Scientist: The target is a winged helix-turn-helix transcriptional regulator from Chloroflexota: MDPAILSSHDIVLNDESHEVIVRGELVHLTPIEYQLLRYLMSSPDRPVSKDTLFQNVWGYDMAGGTNLVEVAMRRLREKIEQDPSQPVYLLTVRGAGYKFNSQGVENQGAANQAA

The starting antibody Fv is: VH: QVQLQESGAELVRPGASVKLSCKASGYDFTRLQMNWVKQRPGQGLEWIGNIYPRFDFANYNQKFKDKATLTVDKSSNTAYIQLSSPTSEDSAVYYCTRRKKYDFYWGQGTTLTVSA VL: DIQLTQSPALMSASPGEKVTMTCSASSSLNDVYWYQQKPRSSPKPWIYLSSKLYSGVPARFSGSGSGTSYSLTISSMEAEDAATYYCQQANYYPSTFGGGTKLELK

Folding the sequences together gives this model.
């Protein structure tokens, strides 16, 4: 086992090189997109609030309702998800934030209602 | 043009370890994953696992975890599958298949026969 | 593991008939792949993203479906379409295949 590897199905992240392979192909992520994905993959299957994501990925507290997390999440979904409008890995949990789904695809309606 | 050249047909005795090869050309071997698939006569297709040459990291179907070992030699652009302690249930055609996003390119397969 | 169940396991069709076969998944998927395999040949990629034809696949083939239910349709059977067809989900490990539908010419 290589402790520098995070993997879930067709997503493999090497935390030593900061490289990500999705669907068998290297995917270029910006530093913010990489850290966002890494944070979510290291805390799988649990909602993480936008404020927590912002603080841990950008390194400071949110001021004044910025939407940087939403923008970064959309860009990340465009690179990770097969259909960014119907995500299966990078889920929105209404009222709670975002979640990385490490399980097989199942009843997503129930997961999205967790808030 | 992508090519996957798999090793030739093998006939082995039970218990004699066997290693099958898949030599890739026509693409950057280290950028893409290589998958291995088993097909027994009258049975469907079974995914054994895949390997990521860039990370030297393999995923295994739990069913094959104690049977198959996936390796690569990056200097020769070759992927390998080693089957431990073969039995007649391991007699099958073994395919290597390279995934690039939605494009799976399949080798021609290697027939392994494990004699009784 | 995500189980794919193909139906029917065996079917036949006369030239010109419409053929439909199904692939059901035990969990919701975004897409499936379809393969055509003839005897003594490797599986040939046929359909990806549930509905998109690979290059060289005749236009009489189509794929559809979402969630847990997917299908492959041949609008008008031709003799060369006799083969075994497999569906696959390739995104969630272990990747899994359906048991196949053998389509014979009647």
């Amino acid at each position: 086992m290589d402790p520098a590897i995070l993997s879930s199905h067709d997503i493999v992240l090497n935390d030593e090189s900061h490289e990500v392979i999705v669907r068998g192909e290297l995917v270029h992520l910006t530093p913010i997109e990489y850290q966002l994905l890494r944070y979510l993959m290291s805390s799988p299957d649990r909602p993480v609030s936008k404020d927590t994501l912002f603080q841990n990925v950008w390194g400071y507290d949110m001021a004044g309702g910025t939407n940087l997390v939403e923008v970064a999440m959309r860009r990340l979904r465009e690179k990770i998800e097969q259909d960014p409008s119907q995500p299966v890995y990078l889920l929105t949990v209404r009222g709670a934030g975002y979640k990385f789904n490490s399980q097989g695809v199942e009843n997503q309606g129930a997961a999205n209602q967790a808030a | 043009q992508v090519q996957l050249q798999e090793s030739g047909a093998e006939l082995v005795r039970p218990g004699a370890s066997v290693k099958l090869s898949c030599k890739a050309s026509g693409y950057d071997f280290t950028r893409l994953q290589m998958n291995w698939v088993k097909q027994r006569p009258g049975q469907g297709l079974e995914w054994i696992g895949n390997i990521y040459p860039r990370f030297d990291f393999a995923n295994y179907n739990q069913k094959f975890k104690d049977k198959a070992t996936l390796t690569v030699d990056k200097s020769s652009n070759t992927a390998y599958i080693q089957l431990s302690s073969p039995t007649s249930e391991d007699s099958a055609v073994y395919y290597c298949t390279r995934r690039k996003k939605y494009d799976f390119y399949w080798g021609q397969g290697t027939t392994l026969t494990v004699s009784a | 593991d995500i189980q794919l169940t193909q139906s029917p396991a065996l079917m036949s069709a006369s030239p010109g008939e419409k053929v439909t076969m199904t692939c059901s998944a035990s969990s919701s998927l975004n897409d499936v792949y379809w393969y055509q395999q003839k005897p003594r040949s490797s599986p040939k990629p046929w359909i990806y993203l549930s509905s998109k034809l690979y290059s060289g696949v005749p236009a009489r083939f189509s794929g559809s479906g979402s969630g847990t239910s997917y299908s492959l349709t041949i609008s008008s059977m031709e003799a060369e379409d006799a083969a075994t067809y497999y569906c696959q989900q390739a995104n969630y490990y272990p990747s899994t295949f359906g048991g196949g539908t053998k389509l014979e010419l009647k």

Where does it sit?

Colleague: All structures and effects here come from prediction, so real binding may differ. Numbering runs sequentially along each chain. Heavy CDR2 covers target I5, V12 and I21, with heavy R54 pairing with target E19. Heavy CDR1 and CDR3 meet the target loop from R23 to L26, while the light chain reaches target H9, D10, Q82, V88 and Y89.

Scientist: Heavy R99 rests against target R23. Would R99L make a poorer binder?

Colleague: Yes, a far poorer one is predicted, so the starting design remains the parent. No reliable pose emerges, which leaves no contacts to explain the loss.

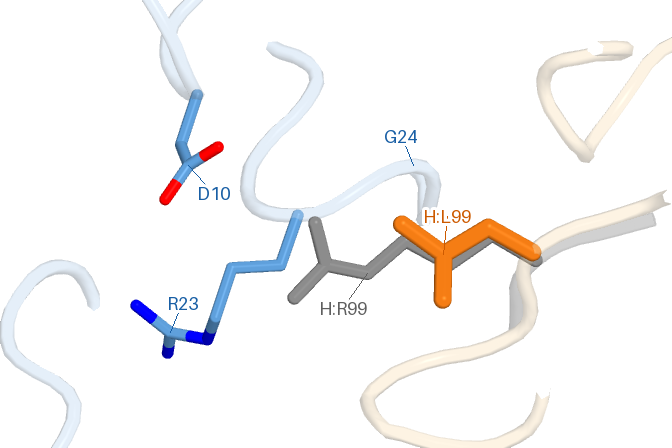
Heavy R99L near target D10, R23 and G24, with the old side chain gray, the new one orange and target residues blue. Dashes in these pictures mark polar contacts in a single prediction; the description keeps to bonds found in a majority of the models.

Scientist: Light D31 hydrogen-bonds to target Q82. What does D31S do to the strength of the complex?

Colleague: It is predicted to strengthen it, and this variant becomes the parent. Serine keeps the same partner, so the benefit may come from making that bond with a smaller, uncharged group.

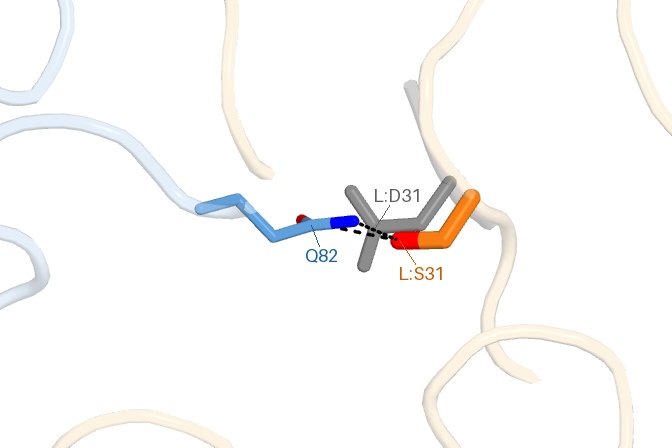
Light D31S beside target Q82.

Scientist: Light N30 grazes target Q82, Q86 and V88, and light Y92 lies against target H9, V88, G104 and V105. How do N30I and Y92F together alter recognition?

Colleague: Predicted recognition improves, and both swaps carry forward. Light I30 settles against target Q82 and V88, while light F92 keeps the tyrosine's partners and adds target Y89. Nearby, light N91 moves a hydrogen bond from target Q82 to D10. Better nonpolar coverage of target V88 may help, though this pair alone cannot show which swap matters.

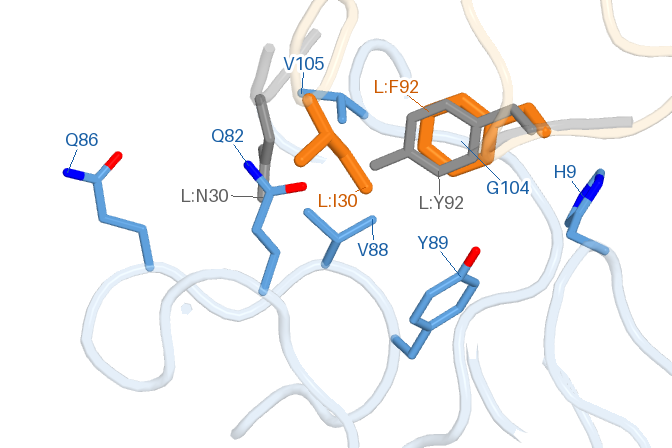
Light N30I and Y92F with target H9, Q82, V88 and Y89.

Scientist: Heavy D56 has no consistent contact with the target. Is binding preserved in the D56G variant?

Colleague: Yes, essentially preserved in the prediction, and the parent stays. Glycine makes no lasting contact either, which probably explains the indifference.

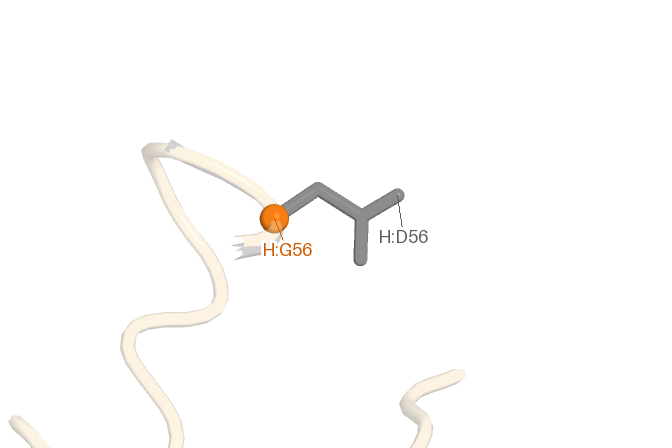
Heavy D56G, with no target residue close enough to draw.

Scientist: Light A90 brushes target D10. Light N91 hydrogen-bonds to target D10 and Y89, and light Y93 touches target H9 and D10. Characterise the outcome of A90S, N91L and Y93S together.

Colleague: Improved binding is predicted, making this the new parent. Light L91 gives up target D10 to lie against Q82 and V88, retaining the backbone bond to Y89. Light S93 keeps a backbone bond to target H9, and light S90 has no stable contact.

Target D10 now forms a salt bridge with heavy R99 and hydrogen bonds with heavy Q33 and Y52, while heavy CDR1 loses some contact with target G24 to L26. The gain plausibly reflects added nonpolar packing and a charged partner for that aspartate.

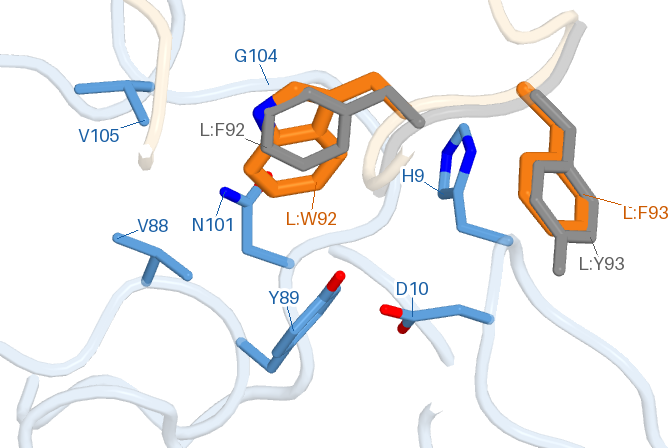
Light F92W and Y93F with target H9, D10, V88 and Y89.

Scientist: Step back to the parent before those three swaps, where light F92 contacts target H9, V88, Y89, G104 and V105, and light Y93 meets target H9 and D10. Summarise the consequence of F92W with Y93F there.

Colleague: Predicted binding is about unaltered, so neither is kept. Both new rings retain their partners, including the backbone bond to target H9, although light N91 loses a backbone bond to target D10. The exact aromatic ring seems to matter little. The variant with light A90S, N91L and Y93S is the parent from here.

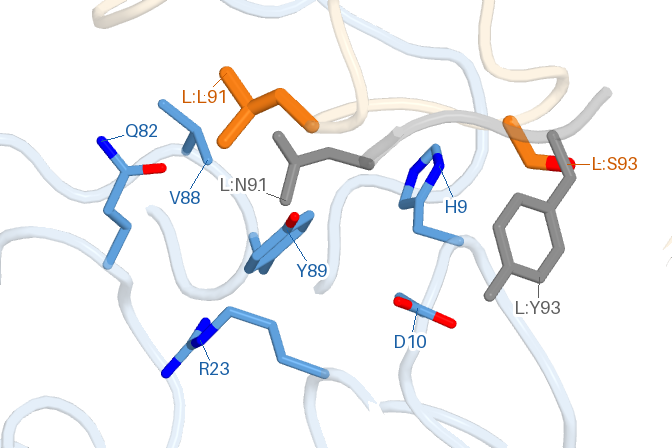
Light N91L and Y93S with target H9, D10, Q82, V88 and Y89.

Scientist: Heavy L32 only skims target G24 and E25, and light S27 touches target V105. Suppose heavy L32Y and light S27I were present. Would the binder be poorer?

Colleague: No, it is expected to be about as good, and the parent stays. Heavy Y32 leans on target E25 and light I27 on target V105, while heavy Q33 and Y52 lose their bonds to target D10. Extra bulk at these edges appears to offer no net benefit.

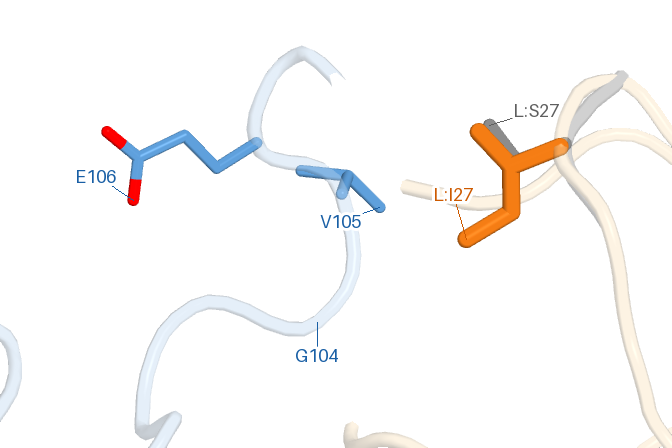
Light S27I beside target G104, V105 and E106.

Scientist: Light L49 meets target Q82, and light F92 covers target H9, V88, Y89 and G104. What do L49Y and F92I do to the complex?

Colleague: They are predicted to weaken it, so both are dropped. Light Y49 still meets target Q82, but light I92 loses target V88 and Y89. The two heavy-chain hydrogen bonds to target D10 also go, as does the contact of heavy Y102 with target R23. Isoleucine may not span the surface a ring covers, though either swap could be responsible.

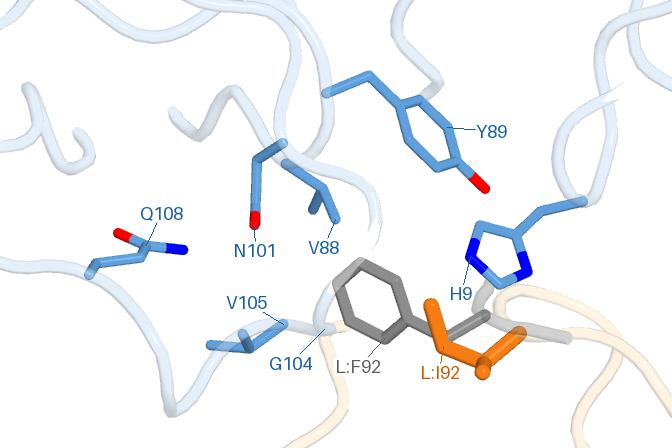
Light F92I with target H9, V88, Y89 and G104.

Scientist: Light L91 sits against target Q82 and V88. How does reverting it alone, L91N, alter recognition?

Colleague: Modelled recognition worsens, so leucine stays. Asparagine loses that packing and bonds to target D10 again, while heavy Q33 and Y52 release it. Heavy CDR1 regains its earlier contacts without making up the difference. This isolates a contribution from leucine, probably through its fit against target Q82 and V88.

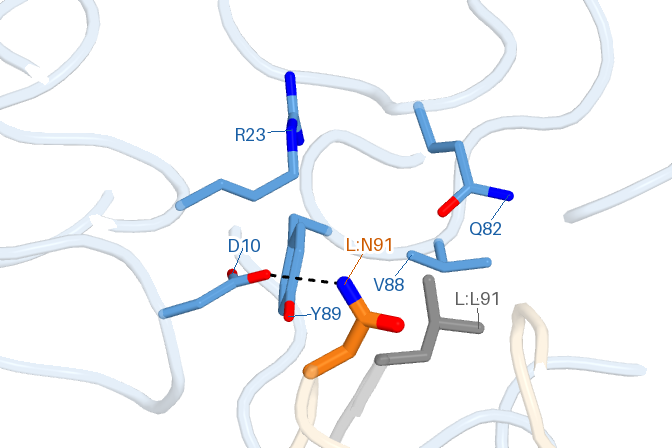
Light L91N with target D10, Q82, V88 and Y89.

Scientist: Heavy N50 scarcely reaches target D10. Is binding preserved with N50D?

Colleague: Yes, essentially preserved by prediction, and the parent is retained. Heavy D50 has no regular target contact. Heavy Q33 and Y52 lose their bonds to target D10, while heavy Q33 regains a backbone bond to target G24. These arrangements may be worth about the same.

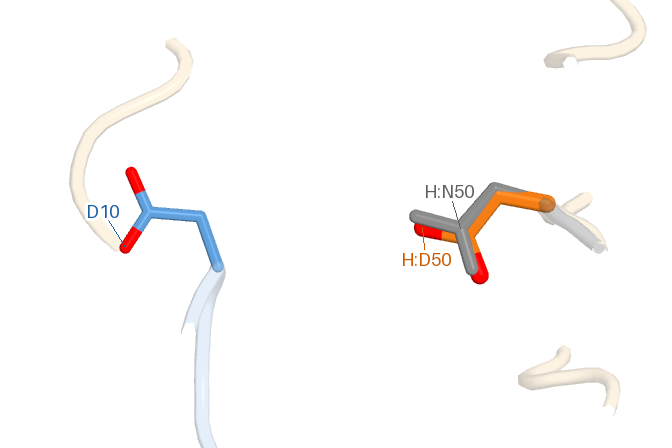
Heavy N50D near target D10.

Scientist: Heavy R99 pairs with target D10 and touches R23, and light S31 hydrogen-bonds to target Q82. Characterise the outcome of heavy R99G with light S31V.

Colleague: Severely impaired binding is predicted, and neither is kept. Heavy G99 merely grazes target G24, and light V31 hardly reaches target Q82. Light I30 also loses target Q82, and both heavy-chain hydrogen bonds to target D10 disappear. Glycine cannot supply a charge, nor valine a side-chain hydrogen bond, so both may contribute.

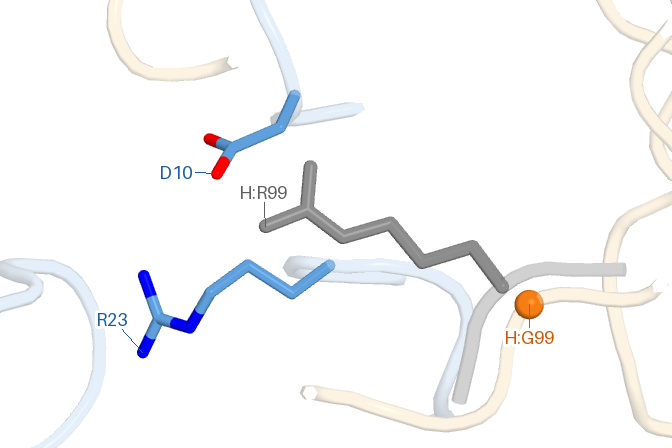
Heavy R99G with target D10 and R23.

Scientist: Heavy R31 brushes target G24 and L26, heavy R99 pairs with target D10, and light L91 covers target Q82 and V88. Summarise the consequence of heavy R31A and R99Y with light L91I.

Colleague: Reduced binding is expected, so the parent stands. Heavy A31 just reaches target G24. Heavy Y99 touches target R23 but forms no salt bridge, and light I91 lies on target V88 and Y89, leaving Q82. The missing charge pair is a plausible cause, but the three effects cannot be separated.

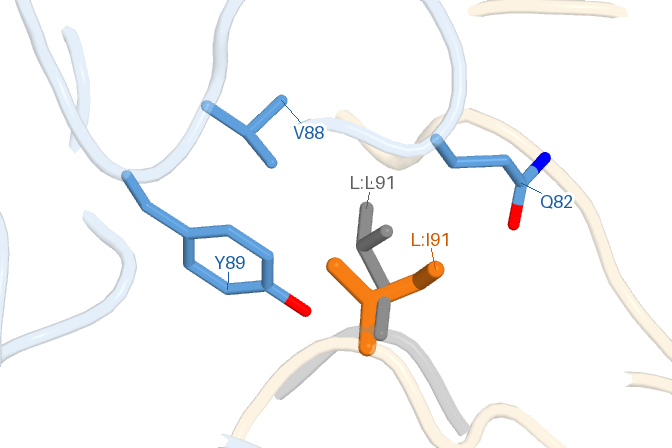
Light L91I with target Q82, V88 and Y89.

Scientist: Heavy Y52 lies on target V12 and I21 and, like heavy R99, engages target D10. Would Y52A with R99L make a poorer binder?

Colleague: Yes, a poorer one by prediction, and both are discarded. Heavy A52 retains only a glancing contact with target I21. Heavy L99 fits against target R23 and G24 but cannot pair with D10. Losing both ring packing and polar partners for that aspartate probably accounts for the decline.

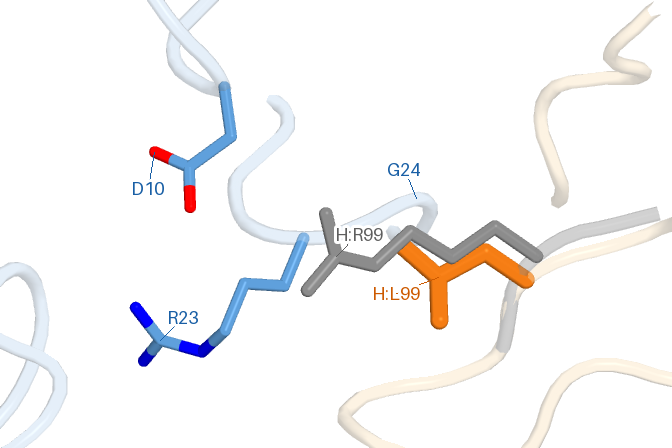
Heavy R99L with target D10, R23 and G24.

Scientist: Heavy K101 makes a backbone-to-backbone hydrogen bond with target R23. What does K101D do to the strength of the complex?

Colleague: It weakens the modelled complex, so lysine stays. Aspartate keeps the bond and even adds a salt bridge to target R23, but it sits close to the negative target E25. Repulsion may outweigh the new pairing, and light L91 also loses its contact with target V88.

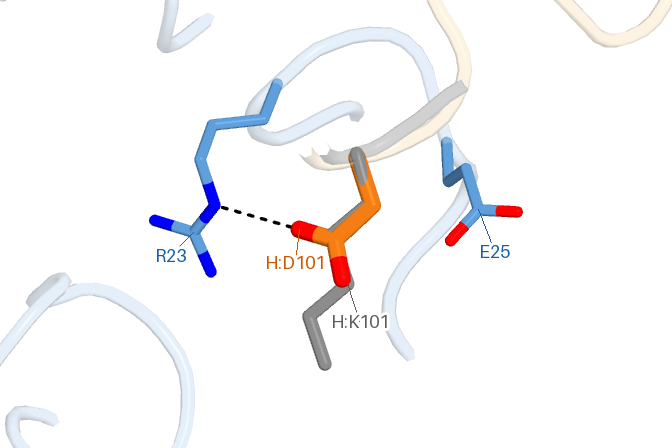
Heavy K101D with target R23 and E25.

Scientist: Light F92 rests on target H9, V88, Y89 and G104. How does reverting it, F92Y, alter recognition?

Colleague: Predicted recognition is essentially unchanged, and the parent keeps phenylalanine. Tyrosine covers the same residues, while target D10 bonds to light S90 instead of heavy Q33 and Y52. The hydroxyl seems unimportant, suggesting that light N30I supplies the gain in the earlier pair, although the background now differs.

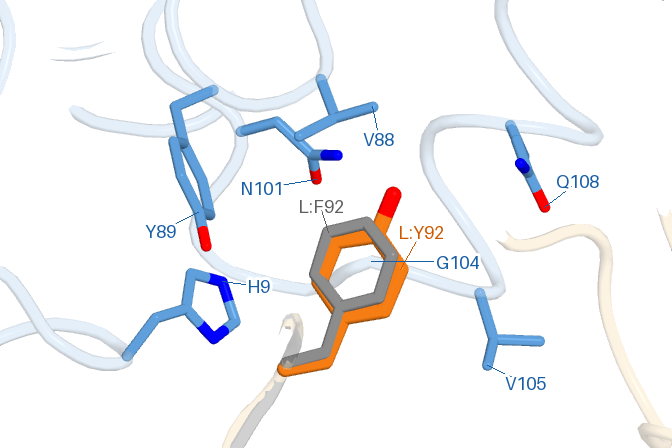
Light F92Y with target H9, V88, Y89 and G104.

Scientist: Heavy F55 spans target I5, V12, N14, E19 and I21. Light L91 meets target Q82 and V88, with a backbone bond to Y89. Is binding preserved with heavy F55W and light L91Y?

Colleague: No, it is predicted to fall sharply, and the parent stays. Heavy W55 adds contact with target L13 and a hydrogen bond to E19. Light Y91 lies on target V88 and Y89 but loses Q82 and the backbone bond. Heavy-chain hydrogen bonds to target D10 and S7 also vanish. Either larger side chain might disturb how the Fv sits.

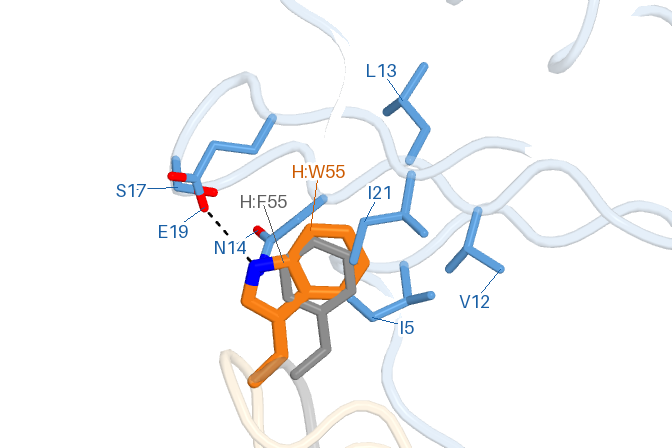
Heavy F55W with target I5, V12, L13, N14, E19 and I21.

Scientist: Light S27 touches target V105, and light S31 bonds to target Q82. Summarise the consequence of S27K with S31E.

Colleague: Greatly reduced binding is predicted, so neither carries forward. Light K27 forms a salt bridge with target E106, and light E31 still bonds to target Q82. However, target D10 loses heavy Q33, Y52 and R99 as partners. An unfavorable acid at light 31 would agree with the D31S result, but the lysine may share the blame.

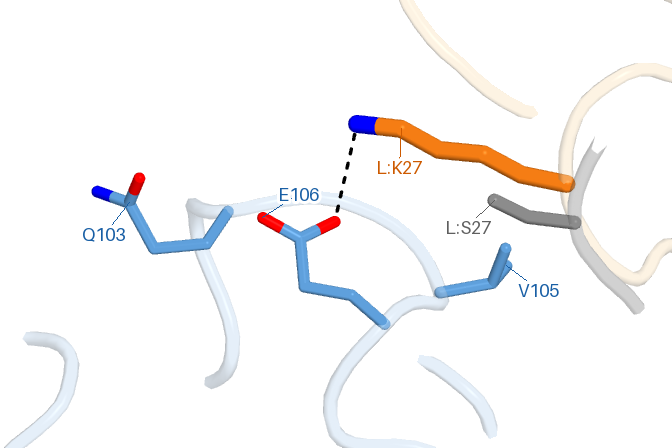
Light S27K with target Q103, V105 and E106.

Scientist: Which design is best overall?

Colleague: The one carrying light N30I, D31S, A90S, N91L, Y92F and Y93S, with the heavy chain unchanged. Its interface is confidently modelled, and it is predicted to bind far better than the start. Its sequence is: VH: QVQLQESGAELVRPGASVKLSCKASGYDFTRLQMNWVKQRPGQGLEWIGNIYPRFDFANYNQKFKDKATLTVDKSSNTAYIQLSSPTSEDSAVYYCTRRKKYDFYWGQGTTLTVSA VL: DIQLTQSPALMSASPGEKVTMTCSASSSLISVYWYQQKPRSSPKPWIYLSSKLYSGVPARFSGSGSGTSYSLTISSMEAEDAATYYCQQSLFSPSTFGGGTKLELK

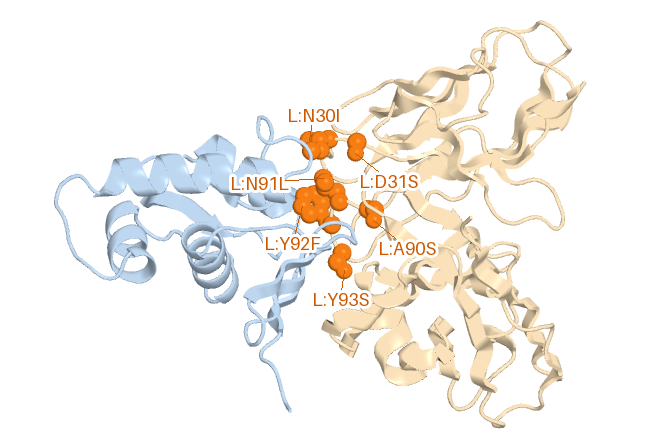
The whole final complex, with the target pale blue, the binder pale orange and side chains that differ from the start as orange spheres.

Scientist: What does this target want from a binder?

Colleague: The predictions favor nonpolar side chains around target Q82 and V88: leucine at light 91 and probably isoleucine at light 30. Light 92 accepts phenylalanine, tyrosine or tryptophan against target H9 and Y89, and light 31 suits a small, neutral hydrogen-bonding residue facing target Q82.

On the heavy chain, they favor arginine at 99 to pair with target D10, and lysine over aspartate at 101, near target E25. Heavy Y52, F55 and F57 cover the hydrophobic target patch of I5, V12 and I21, although their individual contributions are not isolated. The hydrogen bonds from heavy Q33 and Y52 to target D10 appear exchangeable for other contacts.

The predictions argue against replacing heavy R99, placing acids at heavy 101 or light 31, and enlarging heavy 55 and light 91 together. An extra salt bridge or a larger ring is no guarantee of better predicted binding when existing contacts suffer.